How can a small protein grip a surface that mixes positive charge with exposed rings? This site, on a DNA-binding protein from Pedobacter, presents arginines alongside tyrosine, histidine and proline. A binder must cover the nonpolar parts while compensating any charged groups that lose their water.

Target sequence: MSQDLKNFVGDGDHGGKGNYNYNNQQAELKQVHQYLTENNASATMVADALNIYRPNLTRYKHMLEEDGKLFVTHKDRCKVTGRIVCYLSCNPELKGGVDGK

Starting minibinder, 94 residues: DFEFFFRQLKYLAAFKKDDGDYDALSPKEKAEFLKDIKELLKAAKKEIRKGKKAYKKYPKKNKKKFRRLEKAYNDYEKGGDEEEVLKALEELAN

In silico complex, binder last:
Amino acid sequence: MSQDLKNFVGDGDHGGKGNYNYNNQQAELKQVHQYLTENNASATMVADALNIYRPNLTRYKHMLEEDGKLFVTHKDRCKVTGRIVCYLSCNPELKGGVDGK
Amino acid sequence: DFEFFFRQLKYLAAFKKDDGDYDALSPKEKAEFLKDIKELLKAAKKEIRKGKKAYKKYPKKNKKKFRRLEKAYNDYEKGGDEEEVLKALEELAN
Repeated sequence: MSQDLKNFVGDGDHGGKGNYNYNNQQAELKQVHQYLTENNASATMVADALNIYRPNLTRYKHMLEEDGKLFVTHKDRCKVTGRIVCYLSCNPELKGGVDGK
Repeated sequence: DFEFFFRQLKYLAAFKKDDGDYDALSPKEKAEFLKDIKELLKAAKKEIRKGKKAYKKYPKKNKKKFRRLEKAYNDYEKGGDEEEVLKALEELAN
């Protein structure tokens, strides 16, 4: 989706040894966007559900946030780690549920 | 451009500072994390060469943090301390 992501992962010239696969990361970003459109979950819960490398999930979160597609809804206990964390959504109907706070 | 790759490094820094999530990575995953830093540094350096004029205008604070991370990684590859790489990375998120 993002032109800069396409530029980074490119044709694989740069990421061959780093396993930076353009098609794989682009597909994962799309999966994350779709999953969070349908589910309200913490980053770790999303990574666990989709089997995504957790540091990459954080990058996708930030990229979607910068595109205006992802936002934090509330804090709650993560069902995977048990820690109080931000819950995320890409469902526009949930946006502004806390009056833009 | 350099901004894009510097931001990717800042996102990894944010992940590292989120205690518990980094510590939950396996040794293999932690090794991959370090390799990701190297690849992003390499990509960022390539963008500096392609756009030196734009890089010169980039905020001094961020350029200093980037150079500190680059140096820490170079030292690590020469037998230096892995923890110094991680500390320099975390500074990007401050």

All structures and binding outcomes here are computed, and none of these binders has been made or assayed. Each mutant carries substitutions in the binder and is compared with the parent, the best design up to that point.

What does E32P+D36Y do in helix 2?

Result: The pair is predicted to be damaging. In the parent, Glu32 rests against target Tyr53 and Asp36 against target Tyr20. The mutant has no reliable bound model. Proline lacks a backbone NH and may disrupt the helix, though the bulkier tyrosine could also contribute.

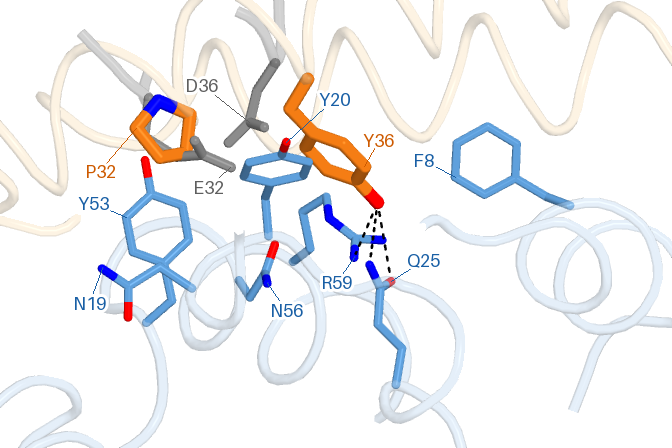
D36Y+E32P near target Tyr20 and Tyr53, with old side chains gray, new ones orange and target residues blue. Here and below, any dashes link polar atoms that lie close in one sampled model; a bond that most other predictions lack is treated as absent in the text.

How does F4H+A14G+F15Q fare in helix 1?

Result: It comes out far behind in the prediction. The parent's Phe4 covers target Asp4, Leu5 and Phe8, its Phe15 covers target Arg54 and Pro55, and its Ala14 grazes target His62. The mutant's placement is uncertain; polar replacements may weaken packing while glycine loosens the helix.

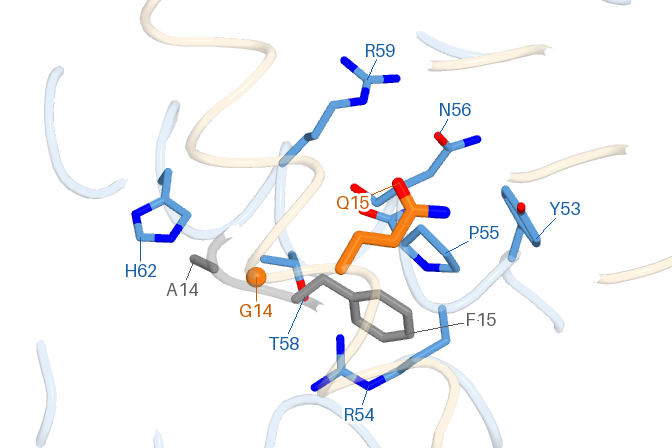
F15Q+A14G laid onto the parent's pose, near target Arg54, Pro55 and His62.

What if helix 1 takes Y11F+L12Q?

Result: This change is predicted to be damaging. Both original residues lie against target Arg59, and binder Tyr11 also touches target His62 and hydrogen-bonds to target Glu66. Phenylalanine cannot make that bond, and glutamine makes a nonpolar contact polar. Either could matter, but the new contacts are unresolved.

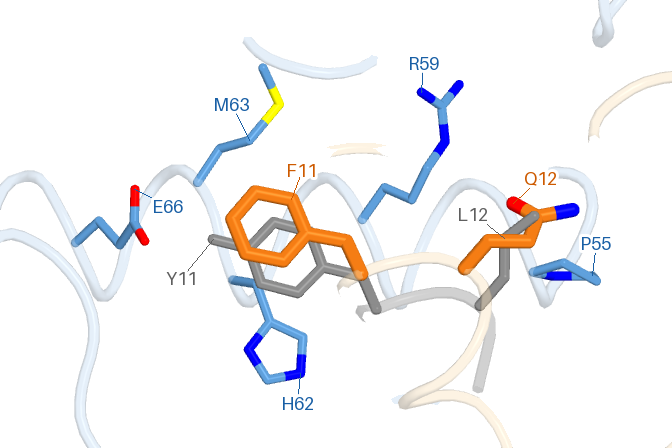
Y11F+L12Q with target Arg59, His62 and Glu66.

Where does F15W+K35S+E39S land?

Result: Behind the parent in the prediction. No dependable complex emerges. Tryptophan may be too large for Phe15's place on target Arg54 and Pro55, and serine may lose Lys35's reach to target Gly18. Binder Glu39 has no steady contact to lose.

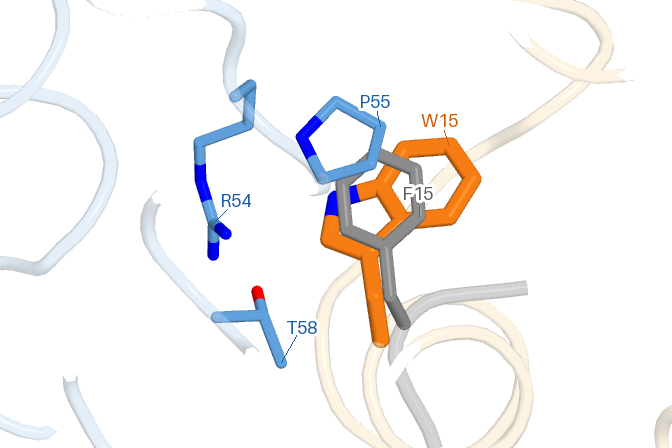
F15W with target Arg54, Pro55 and Thr58.

What follows from Y11R+K35Q+D36W?

Result: The set is predicted to be damaging. Replacing binder Tyr11 with arginine would bring positive charge beside target Arg59, while the helix 2 substitutions alter residues touching target Gly18 and Tyr20. Without a trustworthy pose, repulsion and crowding remain guesses.

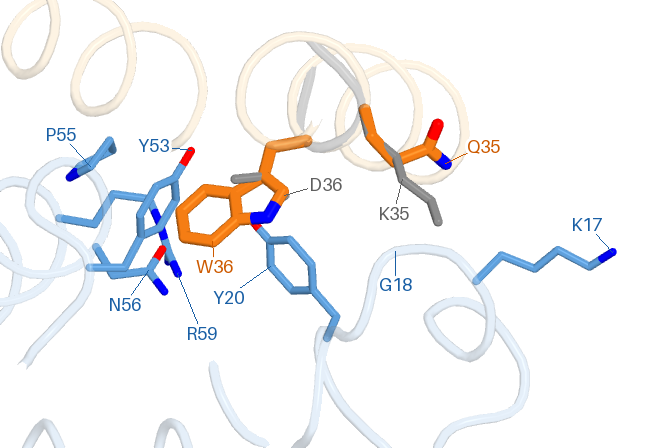
D36W+K35Q laid onto the parent's pose, near target Gly18 and Tyr20.

How does helix 2 respond to D36A+L40M?

Result: The mutant comes out behind in the prediction. Alanine shortens the side chain that meets target Tyr20, and flexible methionine replaces the leucine on target Phe8. Looser packing is plausible, although the model cannot place this binder with confidence.

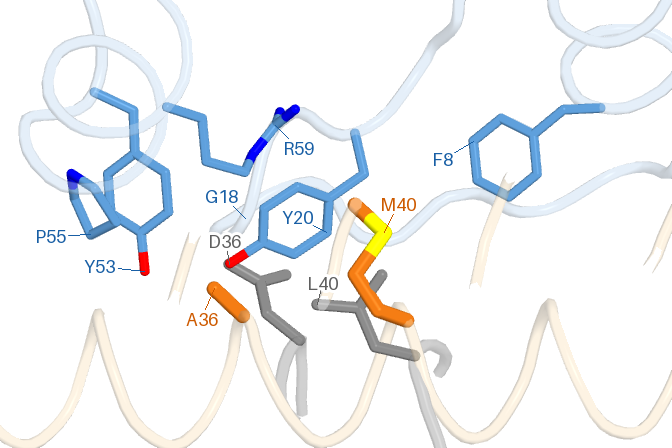
D36A+L40M with target Phe8 and Tyr20.

What is the effect of F4Y+E32Q?

Result: It is predicted to be strongly advantageous, and this mutant becomes the parent. Binder Tyr4 keeps target Asp4 but exchanges target Leu5 and Phe8 for Asn7, while binder Gln32 stays on target Tyr53. The pose shifts: target Asp4 gains a salt bridge from binder Arg7 and a hydrogen bond from binder Tyr11, and escapes the like charge of binder Asp1. Binder Phe5 and Leu40 leave target Phe8. Better charge pairing may explain the gain, but neither substitution is tested alone.

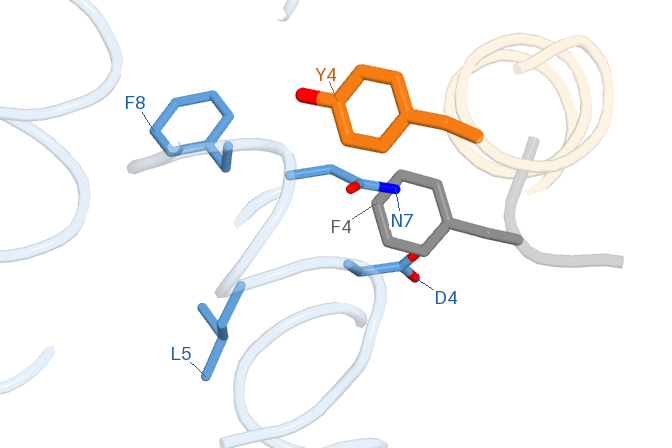
F4Y with target Asp4, Leu5, Asn7 and Phe8.

What happens with R7Q+L12F+A14Q in helix 1?

Result: The prediction puts it far behind. Glutamine cannot keep Arg7's salt bridge to target Asp4. Larger side chains may also crowd the places where Leu12 meets target Pro55 and Arg59 and where Ala14 meets target His62, though no firm pose confirms this.

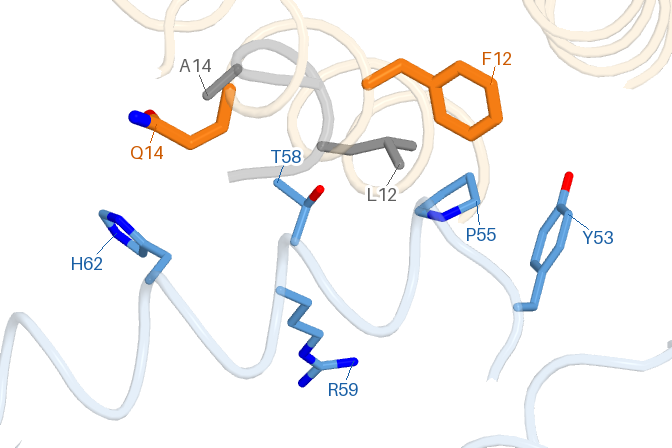
L12F+A14Q with target Pro55, Arg59 and His62.

How does Q8E+D21E compare with the parent?

Result: It comes out behind in the prediction. Binder Glu8 turns a hydrogen bond with target Arg59 into a salt bridge. In the binder's loop, where Asp21 has no steady partner, Glu21 reaches target Thr44, Arg54 and Arg83. Other contacts form as the pose shifts, but binder Arg7 loses target Asp4 and binder Tyr4 loses target Asn7. Those losses may outweigh the gains; extra salt bridges do not guarantee improvement.

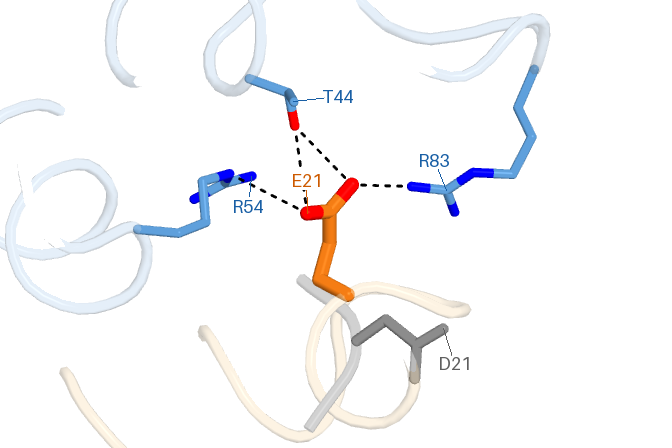
D21E with target Thr44, Arg54 and Arg83.

What about Y11E+L12E+E39L?

Result: These substitutions are predicted to be severely damaging. Glutamates might seem suited to target Arg59, but they replace the ring and hydrocarbon that cover it and nearby target Pro55, His62 and Met63. Binder Glu39 only brushes target Tyr20. No convincing complex is modelled, perhaps because charge cannot replace that packing.

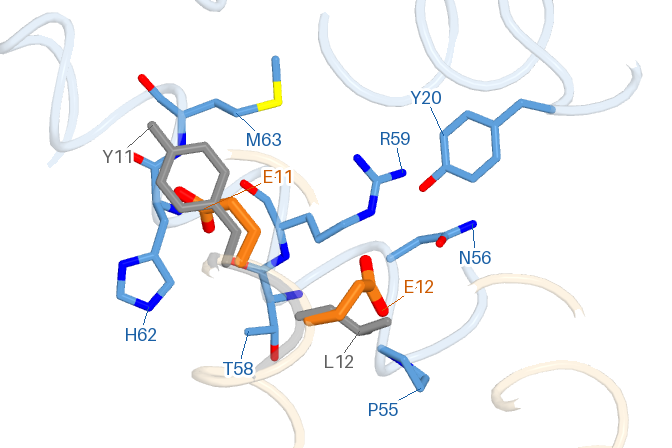
Y11E+L12E laid onto the parent's pose, near target Pro55, Arg59 and His62.

What does Q8M+Y11G+L40Y bring?

Result: The mutant falls far behind in the prediction. Methionine gives up Gln8's hydrogen bond to target Arg59, glycine removes the whole Tyr11 side chain, and tyrosine enlarges the residue against target Tyr20. With the pose unresolved, the missing ring is one likely cause among several.

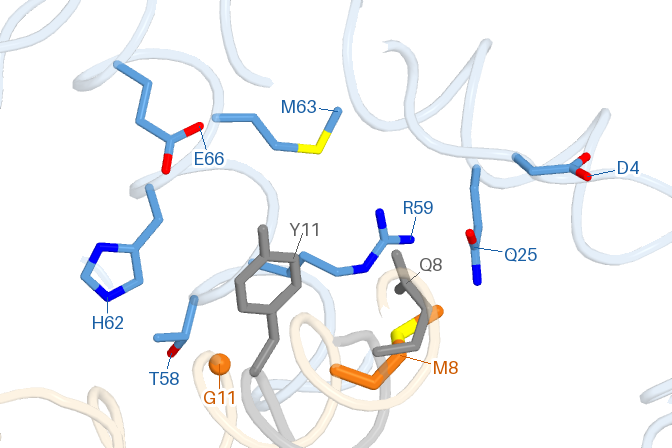
Y11G+Q8M with target Asp4, Arg59, His62 and Met63.

How does Y4F+Y11F+Q32E turn out?

Result: It is predicted to be highly damaging. It reverses the inherited substitutions beside target Asp4 and Tyr53 and removes the hydroxyl linking binder Tyr11 to target Asp4. This amounts to the starting design with only Y11F, and its lack of a reliable pose suggests that the hydroxyl matters.

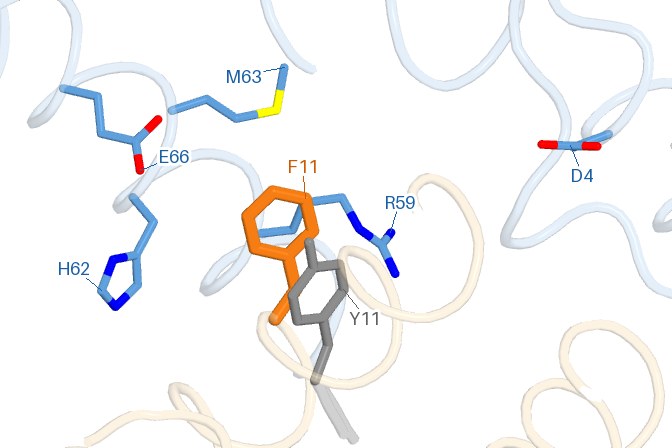
Y11F with target Asp4, Arg59, His62 and Glu66.

Where does A14R+F15L+L40Q leave the design?

Result: Far behind in the prediction. Arginine may crowd target His62 where alanine fits, leucine lacks Phe15's flat face for target Arg54 and Pro55, and glutamine makes the contact with target Tyr20 more polar. These are inferences from the parent, since the mutant's position is uncertain.

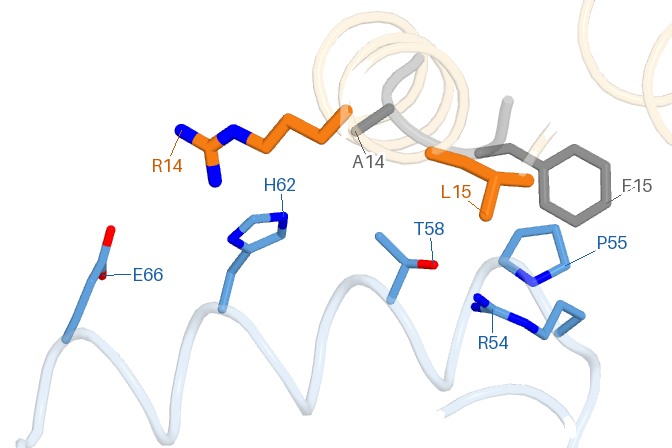
F15L+A14R with target Arg54, Pro55 and His62.

What comes of D21E+A24R+R67Q?

Result: The mutant comes out ahead in the prediction and becomes the parent. None of the replaced residues has a steady target contact. Now the loop's Glu21 forms a salt bridge with target Arg54 and a hydrogen bond with target Thr44, and its Arg24 leans on target Thr81. Gln67, in binder helix 4, still has no steady partner. As the pose shifts, binder Asp18 also pairs with target Arg54, while binder Arg7 and Tyr11 lose their bonds to target Asp4. The loop's longer reach may help, but D21E also appears in a losing mutant, so context seems important.

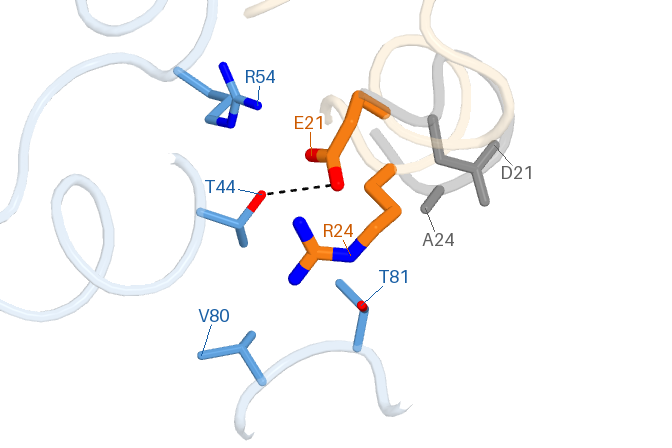
D21E+A24R with target Thr44, Arg54 and Thr81.

How does this parent take Q8L+Y11F?

Result: The pair is predicted to be very damaging. Leucine cannot reproduce Gln8's hydrogen bond to target Arg59. Binder Tyr11 lies on target Arg59 and His62 without a hydrogen bond in this parent, so its contacts do not explain a need for the hydroxyl. The mutant gives no dependable pose.

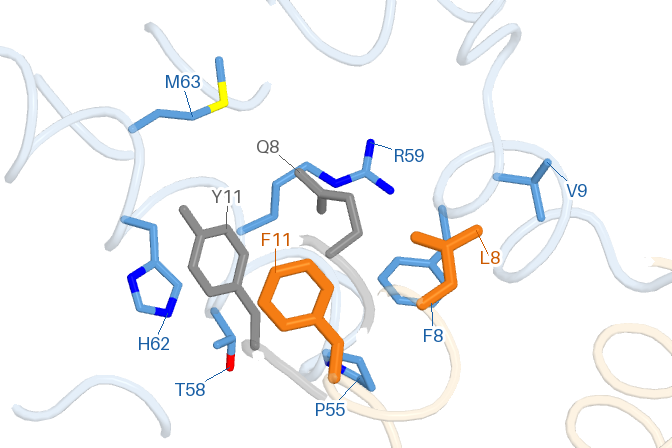
Y11F+Q8L with target Arg59 and His62.

What changes with D19P+E29Q?

Result: This combination is predicted to be advantageous and is carried forward. In the binder's loop, Pro19 only grazes target Arg83, where Asp19 makes a backbone hydrogen bond. In helix 2, Gln29 keeps glutamate's packing and backbone hydrogen bond with target Tyr53. The contacts do not explain the gain, though proline may stiffen the loop.

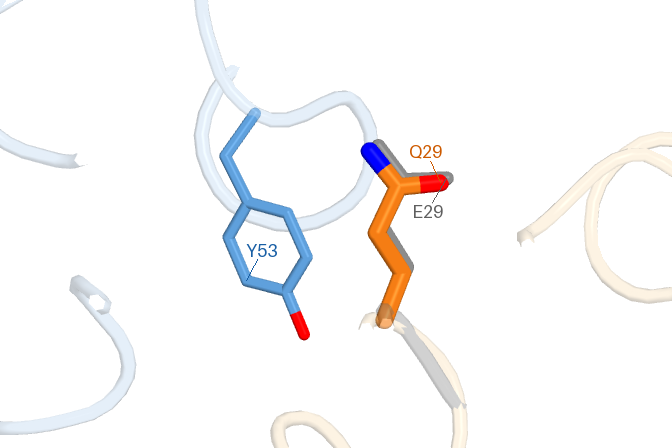
E29Q beside target Tyr53, with the old binder laid onto the new pose.

What does Q8E+D18E+K46R do?

Result: It comes out ahead in the prediction and is kept. Binder Glu8 replaces a hydrogen bond to target Arg59 with a salt bridge and packing. Binder Glu18 retains the bridge to target Arg54 and adds a hydrogen bond to target Thr58, while Arg46 in binder helix 2, like lysine, makes no steady contact. The acids plausibly complement the arginines, but Q8E also occurs in a losing mutant and cannot take the credit alone.

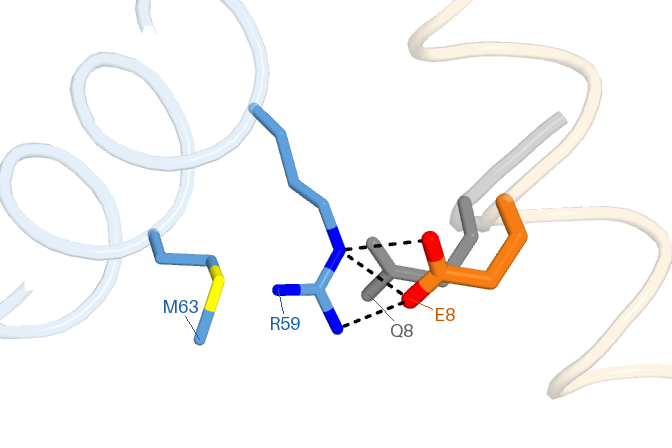
Q8E with target Arg59 and Met63.

The best design overall carries F4Y+Q8E+D18E+D19P+D21E+A24R+E29Q+E32Q+K46R+R67Q. It comes out far ahead of the start in the prediction, with a confidently modelled interface.

Final sequence: DFEYFFRELKYLAAFKKEPGEYDRLSPKQKAQFLKDIKELLKAAKREIRKGKKAYKKYPKKNKKKFQRLEKAYNDYEKGGDEEEVLKALEELAN

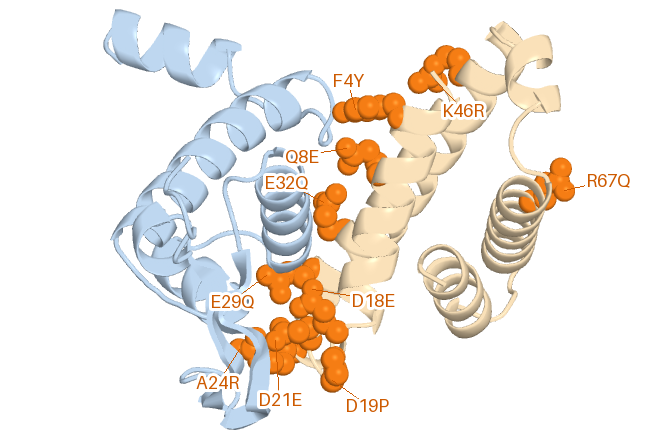
The whole final complex, with the target pale blue, the binder pale orange and side chains that differ from the start as orange spheres.

What does this target want from a binder?

The predictions favor aromatic packing flanked by acids. Binder Tyr11 covers target Arg59, His62 and Met63 and hydrogen-bonds to target Glu66, which also pairs with binder Arg7. Binder Phe15 covers target Arg54, Pro55 and Thr58, with binder Leu25 and Phe33 joining it on the proline. Around these, binder Glu8 pairs with target Arg59, binder Glu18 and Glu21 pair with target Arg54, and binder Arg24 reaches target Thr81. Neutral glutamines at binder positions 29 and 32 appear to suit target Tyr53. Binder Tyr4 arrives with a large gain but is not among the final contacts.

The predictions disfavor mutants that replace binder Tyr11, Leu12 or Phe15, even with similar residues, as well as those that alter binder Ala14, Asp36 or Leu40 or put proline in helix 2. Because the substitutions come in groups, individual blame is uncertain. Overall, the predictions favor keeping the rings against the target's arginines and supplying negative charge from neighboring positions.